Mutating an antibody Fv against a Labilithrix heavy-metal-associated domain

The target is a heavy-metal-associated domain-containing protein from Labilithrix sp.: MTTKATVLEVEGMTCSACVRHVEHALRGVEGIEKLDVKIGKVRVEHDATKATPERLIAAIADAGYESRPET

The starting Fv, numbered sequentially along each chain, is: VH: QVQLPESGPRLVKPSETLSLTCSVSGESITSGTYYWTWIRQHPGKGLEWIGNINRDGDAFYSPSLKTRLTISIDTSKNQFYLRLNSATAADTAVYYCARLDILEDSSGNPFDAILVWGQGTTVTVSS VL: DIVMTQSPLSLPVTPGEPASISCRSSQSVLHSNGNNYLDWYLQKPGQSPQLLIYLASNRFSGVPDRFSGSGSGTYFTLKISRVEAEDVGVYYCMQTLQDPLTFGQGTKVEIK

In silico complex, binder last:
């Protein structure tokens, strides 16, 4: 199992309610080993073969928030 | 079956720290992805959200209380706690601990639901 | 903070009659996903609050059909089509769009 750390910047995640909704959406993604959700930012340790960065972004989008990889 | 009894001193002197414990029974505090929540009800007034904490110890506070407020969790004791420094008469209230669940509507959109409440404990701040 | 204002604050009712409670928010609770993040809770005498209506109009599991919620944006209504004695208590609206979560002042429903 190859663990990768991915950091996403999340638009519109401005309060703690947003944080818990994004956390809920990400916990539905298979292959996440560690999840740290903060206002505006998500850090994920994951098996990139199961939980691709694209799937993480899609899950956050399903919760109503746009995100992109941190540069 | 899940119960959330609150405990702690009923009388607090002004300027002292208000401290409460919520003991979670009927489930492990880490068994789900809940937000363990404190809410208070002022005499003759409505409800006020104080803050919450997740199973990882990340705490979130009402801005009006944030400078005096600490919420903490001890997963080995199955408990979470409220500390409110520099108590005043305005802090007199019934204090509830509660479990905030995150549910989904039929389209998969997340929303909050406070589904489990403690019985409440009255704390009076008086000299 | 989103301020929630309920009307009336006291509502004496006759059993069998309808009842209506309004809730106004200081700003819209309509999310971009199309849902209004407005819930209704009932606190019966001597009990802790319980969820009745979520997302403005959805009855929570086990809530009788006589309860209904409606509204959008900044104005919401809870209706009880035929009040029963067990419906007495304090009704609260609550917005869950953003923290801090905020409640209305409560509406005390009692038998006259």
């Amino acid at each position: 199992m190859t663990t990768k750390a991915t950091v996403l910047e999340v638009e519109g995640m401005t309060c703690s309610a947003c944080v818990r909704h994004v956390e809920h959406a990400l916990r539905g993604v298979e292959g996440i080993e560690k999840l740290d959700v903060k206002i505006g930012k998500v850090r994920v340790e994951h098996d990139a073969t199961k939980a691709t960065p694209e799937r993480l972004i899609a899950a956050i989008a399903d919760a109503g928030y746009e995100s992109r990889p941190e540069t | 079956q899940v119960q959330l009894p609150e405990s702690g001193p009923r009388l607090v002197k002004p300027s002292e720290t208000l401290s409460l414990t919520c003991s979670v029974s009927g489930e492990s505090i880490t068994s789900g992805t809940y937000y363990w929540t404190w809410i208070r009800q002022h005499p003759g007034k409505g409800l006020e959200w104080i803050g919450n904490i997740n199973r990882d110890g990340d705490a979130f506070y009402s801005p009006s209380l944030k400078t005096r407020l600490t919420i903490s969790i001890d997963t080995s004791k199955n408990q979470f706690y409220l500390r409110l420094n520099s108590a005043t008469a305005a802090d007199t209230a019934v204090y509830y601990c509660a479990r905030l669940d995150i549910l989904e509507d039929s389209s998969g959109n997340p929303f909050d639901a406070i589904l489990v409440w403690g019985q409440g404990t009255t704390v009076t701040v008086s000299s | 903070d989103i301020v929630m204002t309920q009307s009336p604050l006291s509502l004496p009712v006759t059993p069998g009659e309808p009842a209506s409670i309004s809730c106004r928010s200081s700003q819209s609770v309509l999310h971009s996903n199309g849902n209004n993040y407005l819930d209704w809770y009932l606190q019966k005498p001597g009990q802790s609050p319980q969820l009745l209506i979520y997302l403005a109009s959805n009855r929570f599991s086990g809530v009788p059909d006589r309860f209904s919620g409606s509204g959008s944006g900044t104005y919401f209504t809870l209706k009880i089509s035929r009040v029963e004695a067990e419906d007495v208590g304090v009704y609260y609206c609550m917005q869950t769009l953003q923290d801090p979560l905020t409640f209305g002042q409560g509406t005390k429903v009692e038998i006259k």

All structures and binding effects here are computed rather than measured, and they may be mistaken.

1. In CDR-L3, light Asp99 hydrogen-bonds to target Ser16 and the Ala17 backbone and forms a salt bridge with Arg20, which light Leu101 grazes. Could light Asp99Leu + Leu101Gln give a tighter hold than the starting design, the first reference? No, the predicted hold is far looser. No reliable pose emerges. Losing the aspartate's polar bonds is a plausible cause, though the mutations are not separated here.

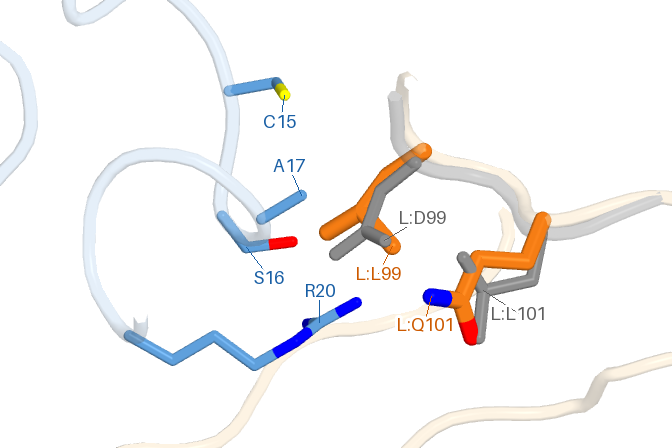
Light Asp99Leu + Leu101Gln on the earlier pose near target Cys15, Ser16, Ala17 and Arg20, with old side chains gray, new ones orange and target residues blue. Here and below, any dashes link polar atoms that lie close in one sampled model; the description keeps to bonds found in a majority of the models.

2. Heavy Asp112, in CDR-H3, pairs with target Arg20 and hydrogen-bonds to His21, which light Tyr37 in CDR-L1 brushes. Is heavy Asp112Trp + light Tyr37Phe predicted to strengthen or weaken binding? It is predicted to weaken it greatly. The placement becomes uncertain. Tryptophan brings bulk and no countercharge for the arginine, but either mutation could contribute.

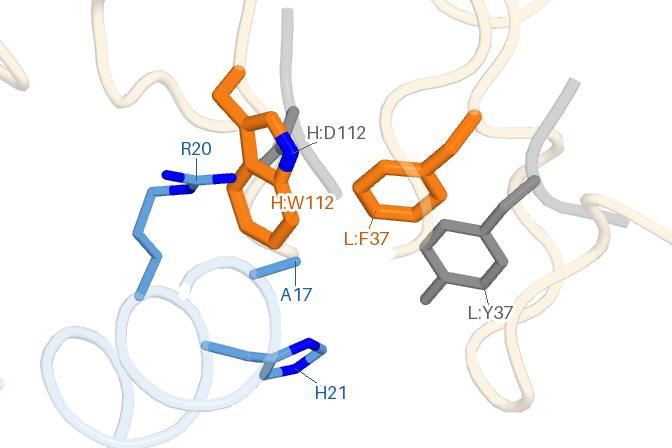
Heavy Asp112Trp + light Tyr37Phe beside target Ala17, Arg20 and His21.

3. Heavy Phe111 (CDR-H3) skims target His21, and light His31 (CDR-L1) skims Tyr65. Is this binder improved by heavy Phe111Val + light His31Tyr? It appears not; predicted binding worsens. The new tyrosine packs against target His21 and Ala63 and bonds to the latter's backbone, while the valine grazes His24. The pose shifts, however, and lost heavy-chain contacts with target Glu23 and Arg27 may outweigh those gains.

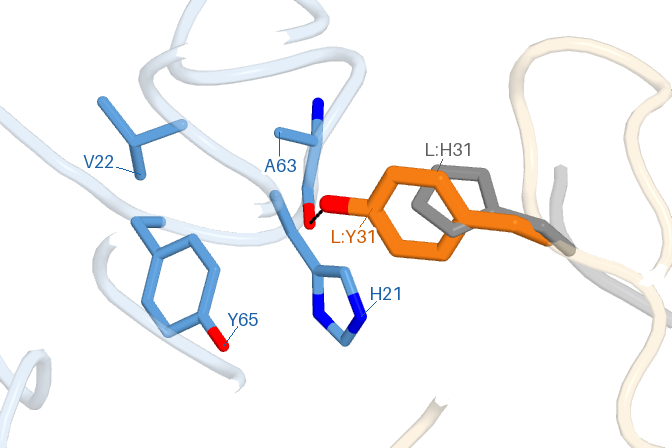
Light His31Tyr on the new pose, with target His21, Val22, Ala63 and Tyr65.

4. Heavy Asp112 bonds to both target Arg20 and His21. Is heavy Asp112Tyr alone an upgrade? No, it is a large predicted downgrade. No dependable pose is found. With both aromatic replacements faring badly, this spot probably needs a compact, negatively charged group.

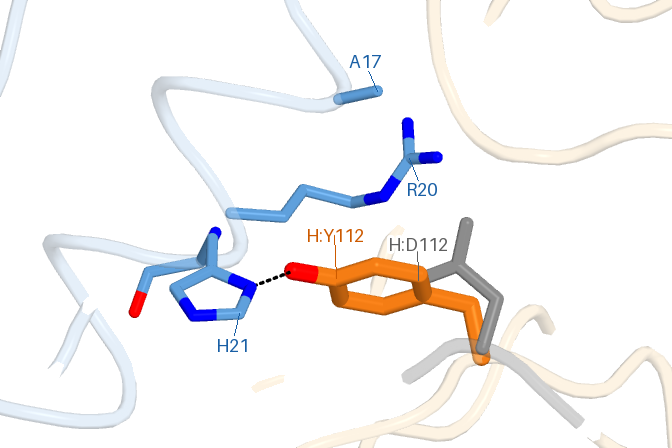
Heavy Asp112Tyr near target Ala17, Arg20 and His21.

5. Light Asp99 engages target Ser16, Ala17 and Arg20. Does light Asp99Ser bring about stronger binding than the reference? No, predicted binding weakens sharply. The Fv has no trustworthy placement. Serine is polar but short and neutral, so the aspartate's reach and charge likely matter.

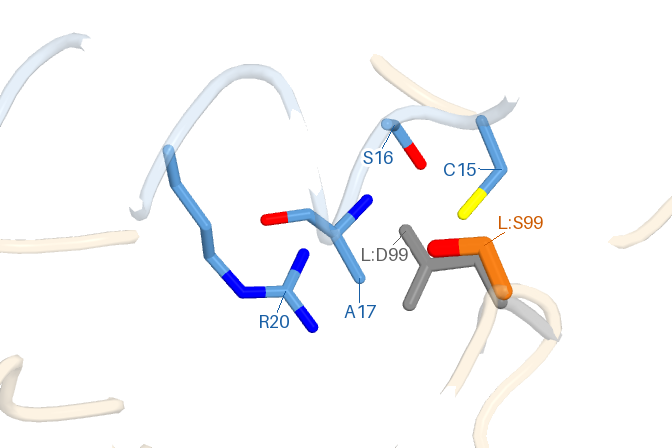
Light Asp99Ser on the earlier pose, with target Cys15, Ser16, Ala17 and Arg20.

6. Heavy Thr33, in CDR-H1, rests against target Arg27. Could heavy Thr33Ser tighten the hold? No, the predicted hold stays similar. Serine only brushes the arginine, suggesting that the threonine's methyl group adds little.

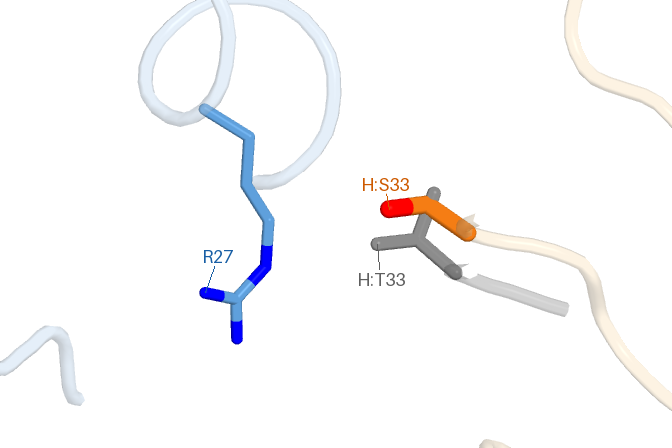
Heavy Thr33Ser beside target Arg27.

7. Light Leu101 makes glancing contact with target Arg20. Is the light Leu101Ala variant predicted to strengthen or weaken binding? Neither; predicted binding stays about the same. Alanine makes no lasting contact. Light Asp99 loses its salt bridge while heavy Ile102 and light Tyr37 gain packing on target His21, so the changes may offset each other.

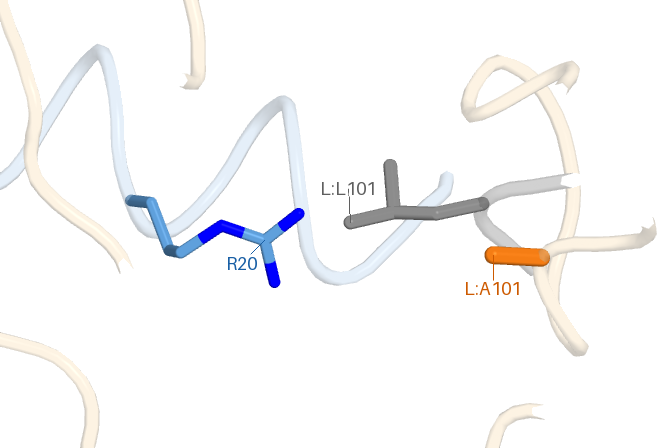
Light Leu101Ala near target Arg20.

8. Heavy Phe111 lies just within reach of target His21. Is this binder improved by heavy Phe111Tyr? It appears so, with better predicted binding, and this candidate becomes the reference. The tyrosine still only grazes His21, but the pose shifts. Heavy Ile102 now packs on target His21, and light Tyr37 on Ala17 and His21, while heavy Glu104 loses its hydrogen bond to His24. The benefit is probably indirect.

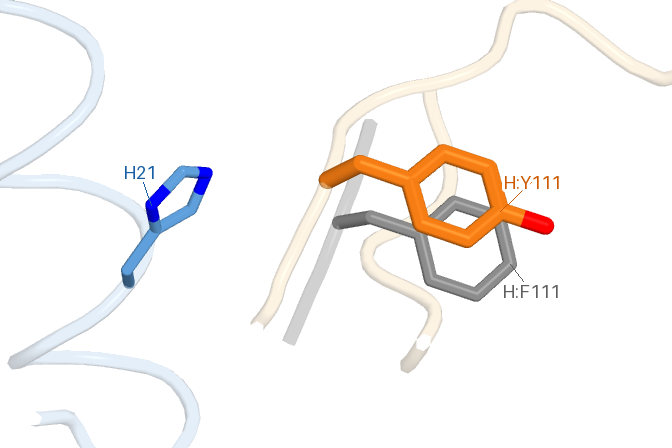
Heavy Phe111Tyr beside target His21.

9. In the new reference, light Leu97 (CDR-L3) packs against target Cys15 and makes backbone-to-backbone hydrogen bonds with Ser16 and Ala17. Is light Leu97Ser an upgrade? No, it is a predicted downgrade. Serine merely brushes Cys15 and Ala17, and the backbone bonds disappear. Leucine's nonpolar packing may be what holds the loop in bonding position.

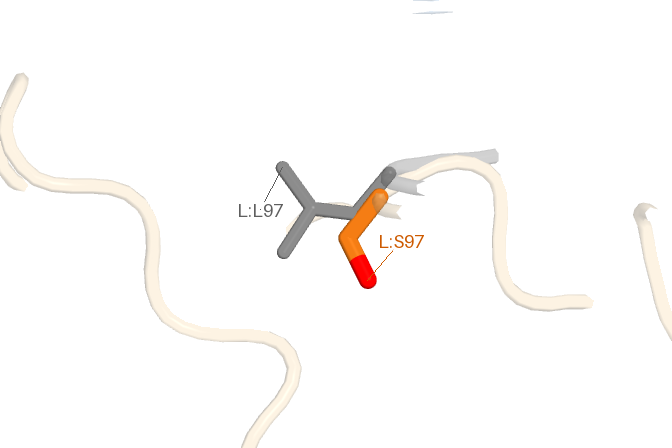
Light Leu97Ser on the new pose, with no target residue close enough to draw.

10. Light Thr96 makes a backbone hydrogen bond to target Arg20, and neighbouring light Leu97 lies against Cys15. Does light Thr96Ser + Leu97Ser bring about stronger binding than the reference? No, predicted binding weakens. In a different pose, light Ser96 skims target Ala17 and Arg20, and light Ser97 makes a backbone bond to His21. Losing the leucine, already costly alone, could explain this.

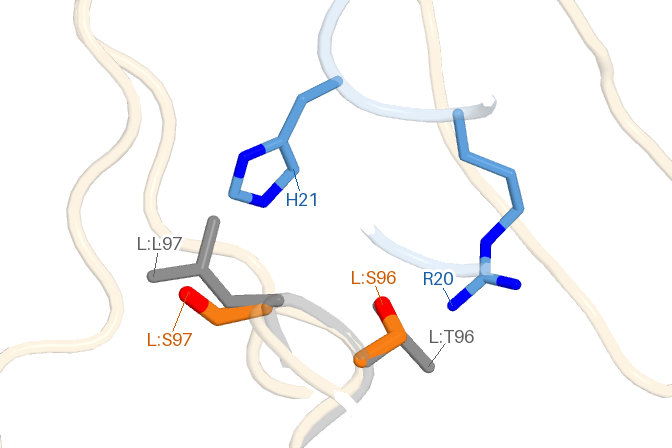
Light Thr96Ser + Leu97Ser on the new pose, with target Arg20 and His21.

11. Heavy Asp56, in CDR-H2, forms a salt bridge with target Arg27 but sits near the similarly charged Glu23. Could heavy Asp56Ala give a tighter hold? No, the predicted hold is looser. Alanine has no steady contact, the pose shifts, and heavy Tyr35 loses its bond to Glu23. The salt bridge seems worth more than relief from the repulsion.

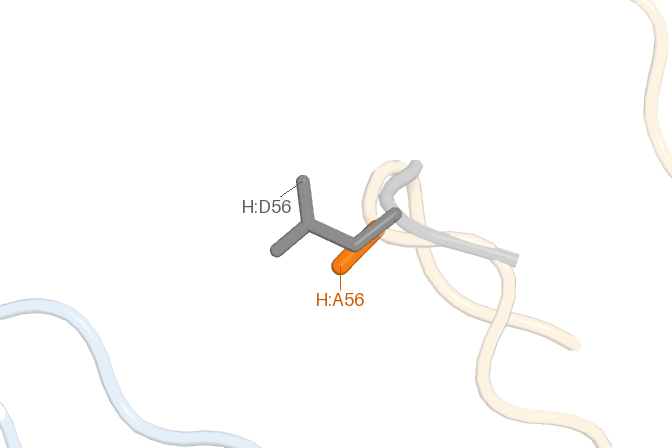
Heavy Asp56Ala on the new pose, with no target residue near enough to show.

12. Heavy Tyr35, in CDR-H1, packs on target Arg20 and hydrogen-bonds to Glu23. Is the heavy Tyr35Asp variant predicted to strengthen or weaken binding? It is predicted to weaken it. Aspartate gains a salt bridge with Arg20 but drops the Glu23 bond, and the shifted pose costs light Leu97 its packing on target Cys15. An extra charge pair apparently cannot replace a ring that reaches both residues.

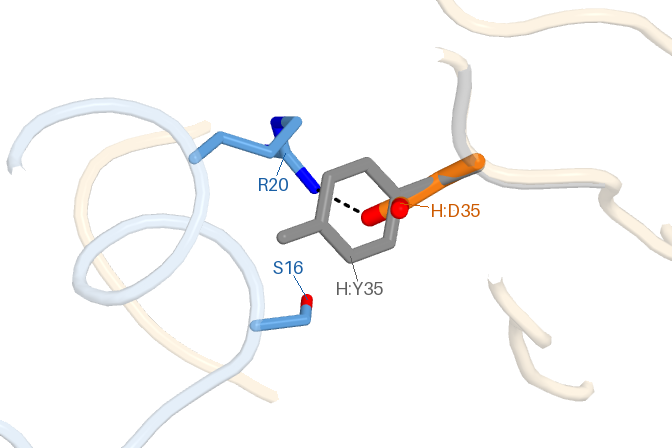
Heavy Tyr35Asp on the new pose, with target Ser16 and Arg20.

13. Heavy Tyr35 spans target Arg20 and Glu23, while heavy Asp56 pairs with Arg27. Is this binder improved by heavy Tyr35Ser + Asp56Ser? It appears not; predicted binding worsens. The pose moves, leaving heavy Ser35 grazing Arg20 and heavy Ser56 bonded to target Asp36 and packed on Lys38. These contacts seem poor substitutes for the original grip on the helix.

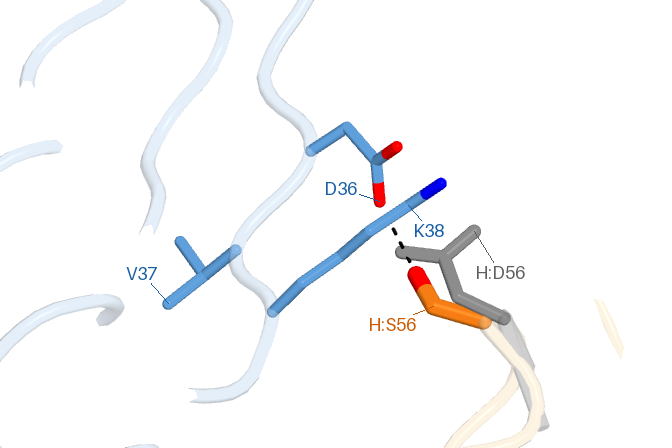
Heavy Asp56Ser on the new pose, with target Asp36, Val37 and Lys38.

14. In CDR-H3, heavy Leu100 brushes target Arg20 and heavy Pro110 packs on His21. Is heavy Leu100Asp + Pro110Thr an upgrade? No, the prediction is a downgrade. The aspartate finds no steady partner, and the threonine only skims target His24 and Arg27. As the pose shifts, light His31 also leaves target Tyr65. Lost packing may be responsible, but neither mutation is tested alone.

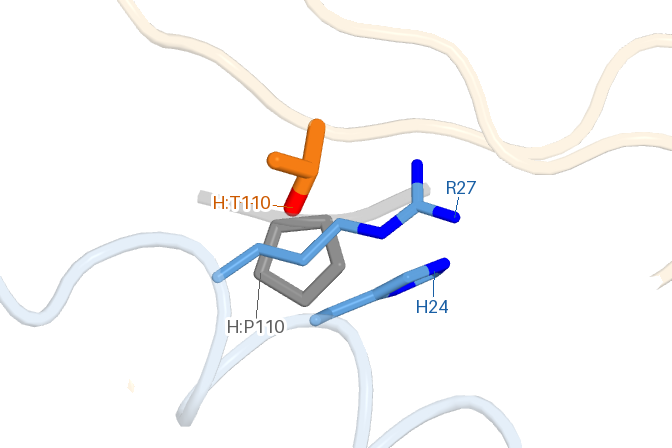
Heavy Pro110Thr on the new pose, with target His24 and Arg27.

15. Heavy Phe60, in CDR-H2, has no steady target contact in the reference, while heavy Pro110 rests on target His21. Does heavy Phe60His + Pro110Phe bring about stronger binding? Yes, stronger binding is predicted, and this candidate becomes the reference. The histidine also makes no lasting contact, but the new phenylalanine packs against target His21, His24, Ala25, Asp62 and Ala63. A broad ring plausibly suits this patch of histidines and small alanines, though the gain belongs to the pair.

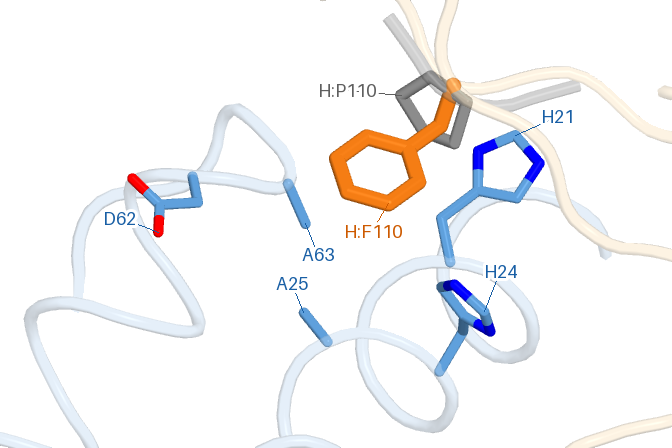
Heavy Pro110Phe among target His21, His24, Ala25, Asp62 and Ala63.

16. Light Thr96 bonds through its backbone to target Arg20. Could light Thr96Ser alone tighten the hold? No, the predicted hold stays similar. Serine keeps that bond, which does not use the side chain. This supports the leucine's loss as the main problem in candidate 10.

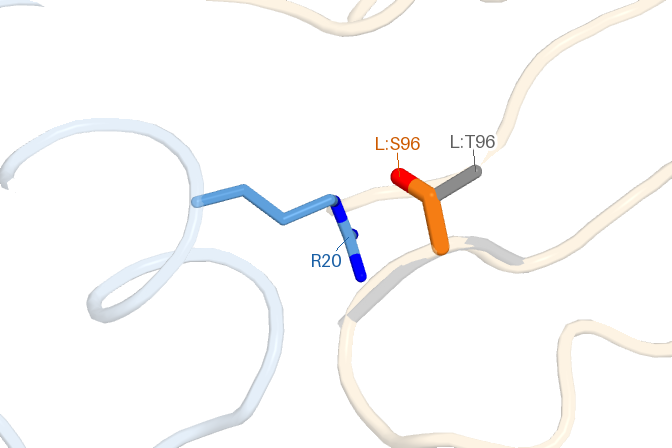
Light Thr96Ser beside target Arg20.

17. Heavy Phe110 covers target His21, His24, Ala25, Asp62 and Ala63. Is the heavy Phe110Tyr variant predicted to strengthen or weaken binding? Neither; predicted binding is about the same, so the reference stays. Tyrosine keeps this packing except on Asp62, suggesting that the ring matters and the hydroxyl adds little.

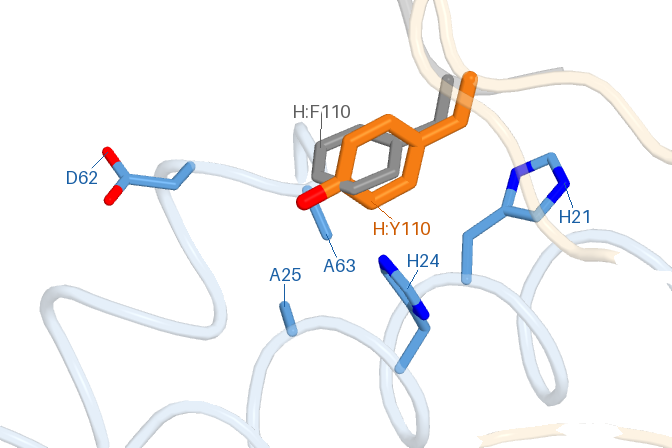
Heavy Phe110Tyr among target His21, His24, Ala25, Asp62 and Ala63.

The best design is candidate 15, carrying heavy Phe60His + Pro110Phe + Phe111Tyr: VH: QVQLPESGPRLVKPSETLSLTCSVSGESITSGTYYWTWIRQHPGKGLEWIGNINRDGDAHYSPSLKTRLTISIDTSKNQFYLRLNSATAADTAVYYCARLDILEDSSGNFYDAILVWGQGTTVTVSS VL: DIVMTQSPLSLPVTPGEPASISCRSSQSVLHSNGNNYLDWYLQKPGQSPQLLIYLASNRFSGVPDRFSGSGSGTYFTLKISRVEAEDVGVYYCMQTLQDPLTFGQGTKVEIK

It is predicted to bind far better than the starting Fv, with moderate confidence in the modelled interface.

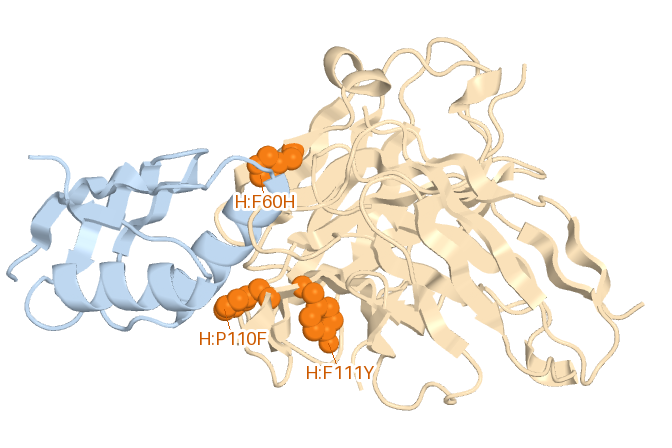
The final complex, with the target pale blue, the binder pale orange and the mutated side chains as orange spheres.

The predictions favor a binder that follows the target helix from Ser16 to Arg27. Aspartates at light 99 and heavy 112 meet target Arg20 and bond to Ser16 and His21, respectively; every candidate replacing either fares far worse. Heavy 56 favors an acid facing target Arg27, heavy 35 a tyrosine spanning Arg20 and Glu23, and light 97 a leucine against Cys15. Tyrosine is preferred at heavy 111, and either phenylalanine or tyrosine at heavy 110 covers the patch around target His21, His24 and Ala63. Heavy 33, light 96 and light 101 tolerate smaller side chains. The predictions argue against removing the anchoring acids, shrinking heavy Tyr35 or light Leu97, or accepting a new contact at the cost of the established grip on the helix.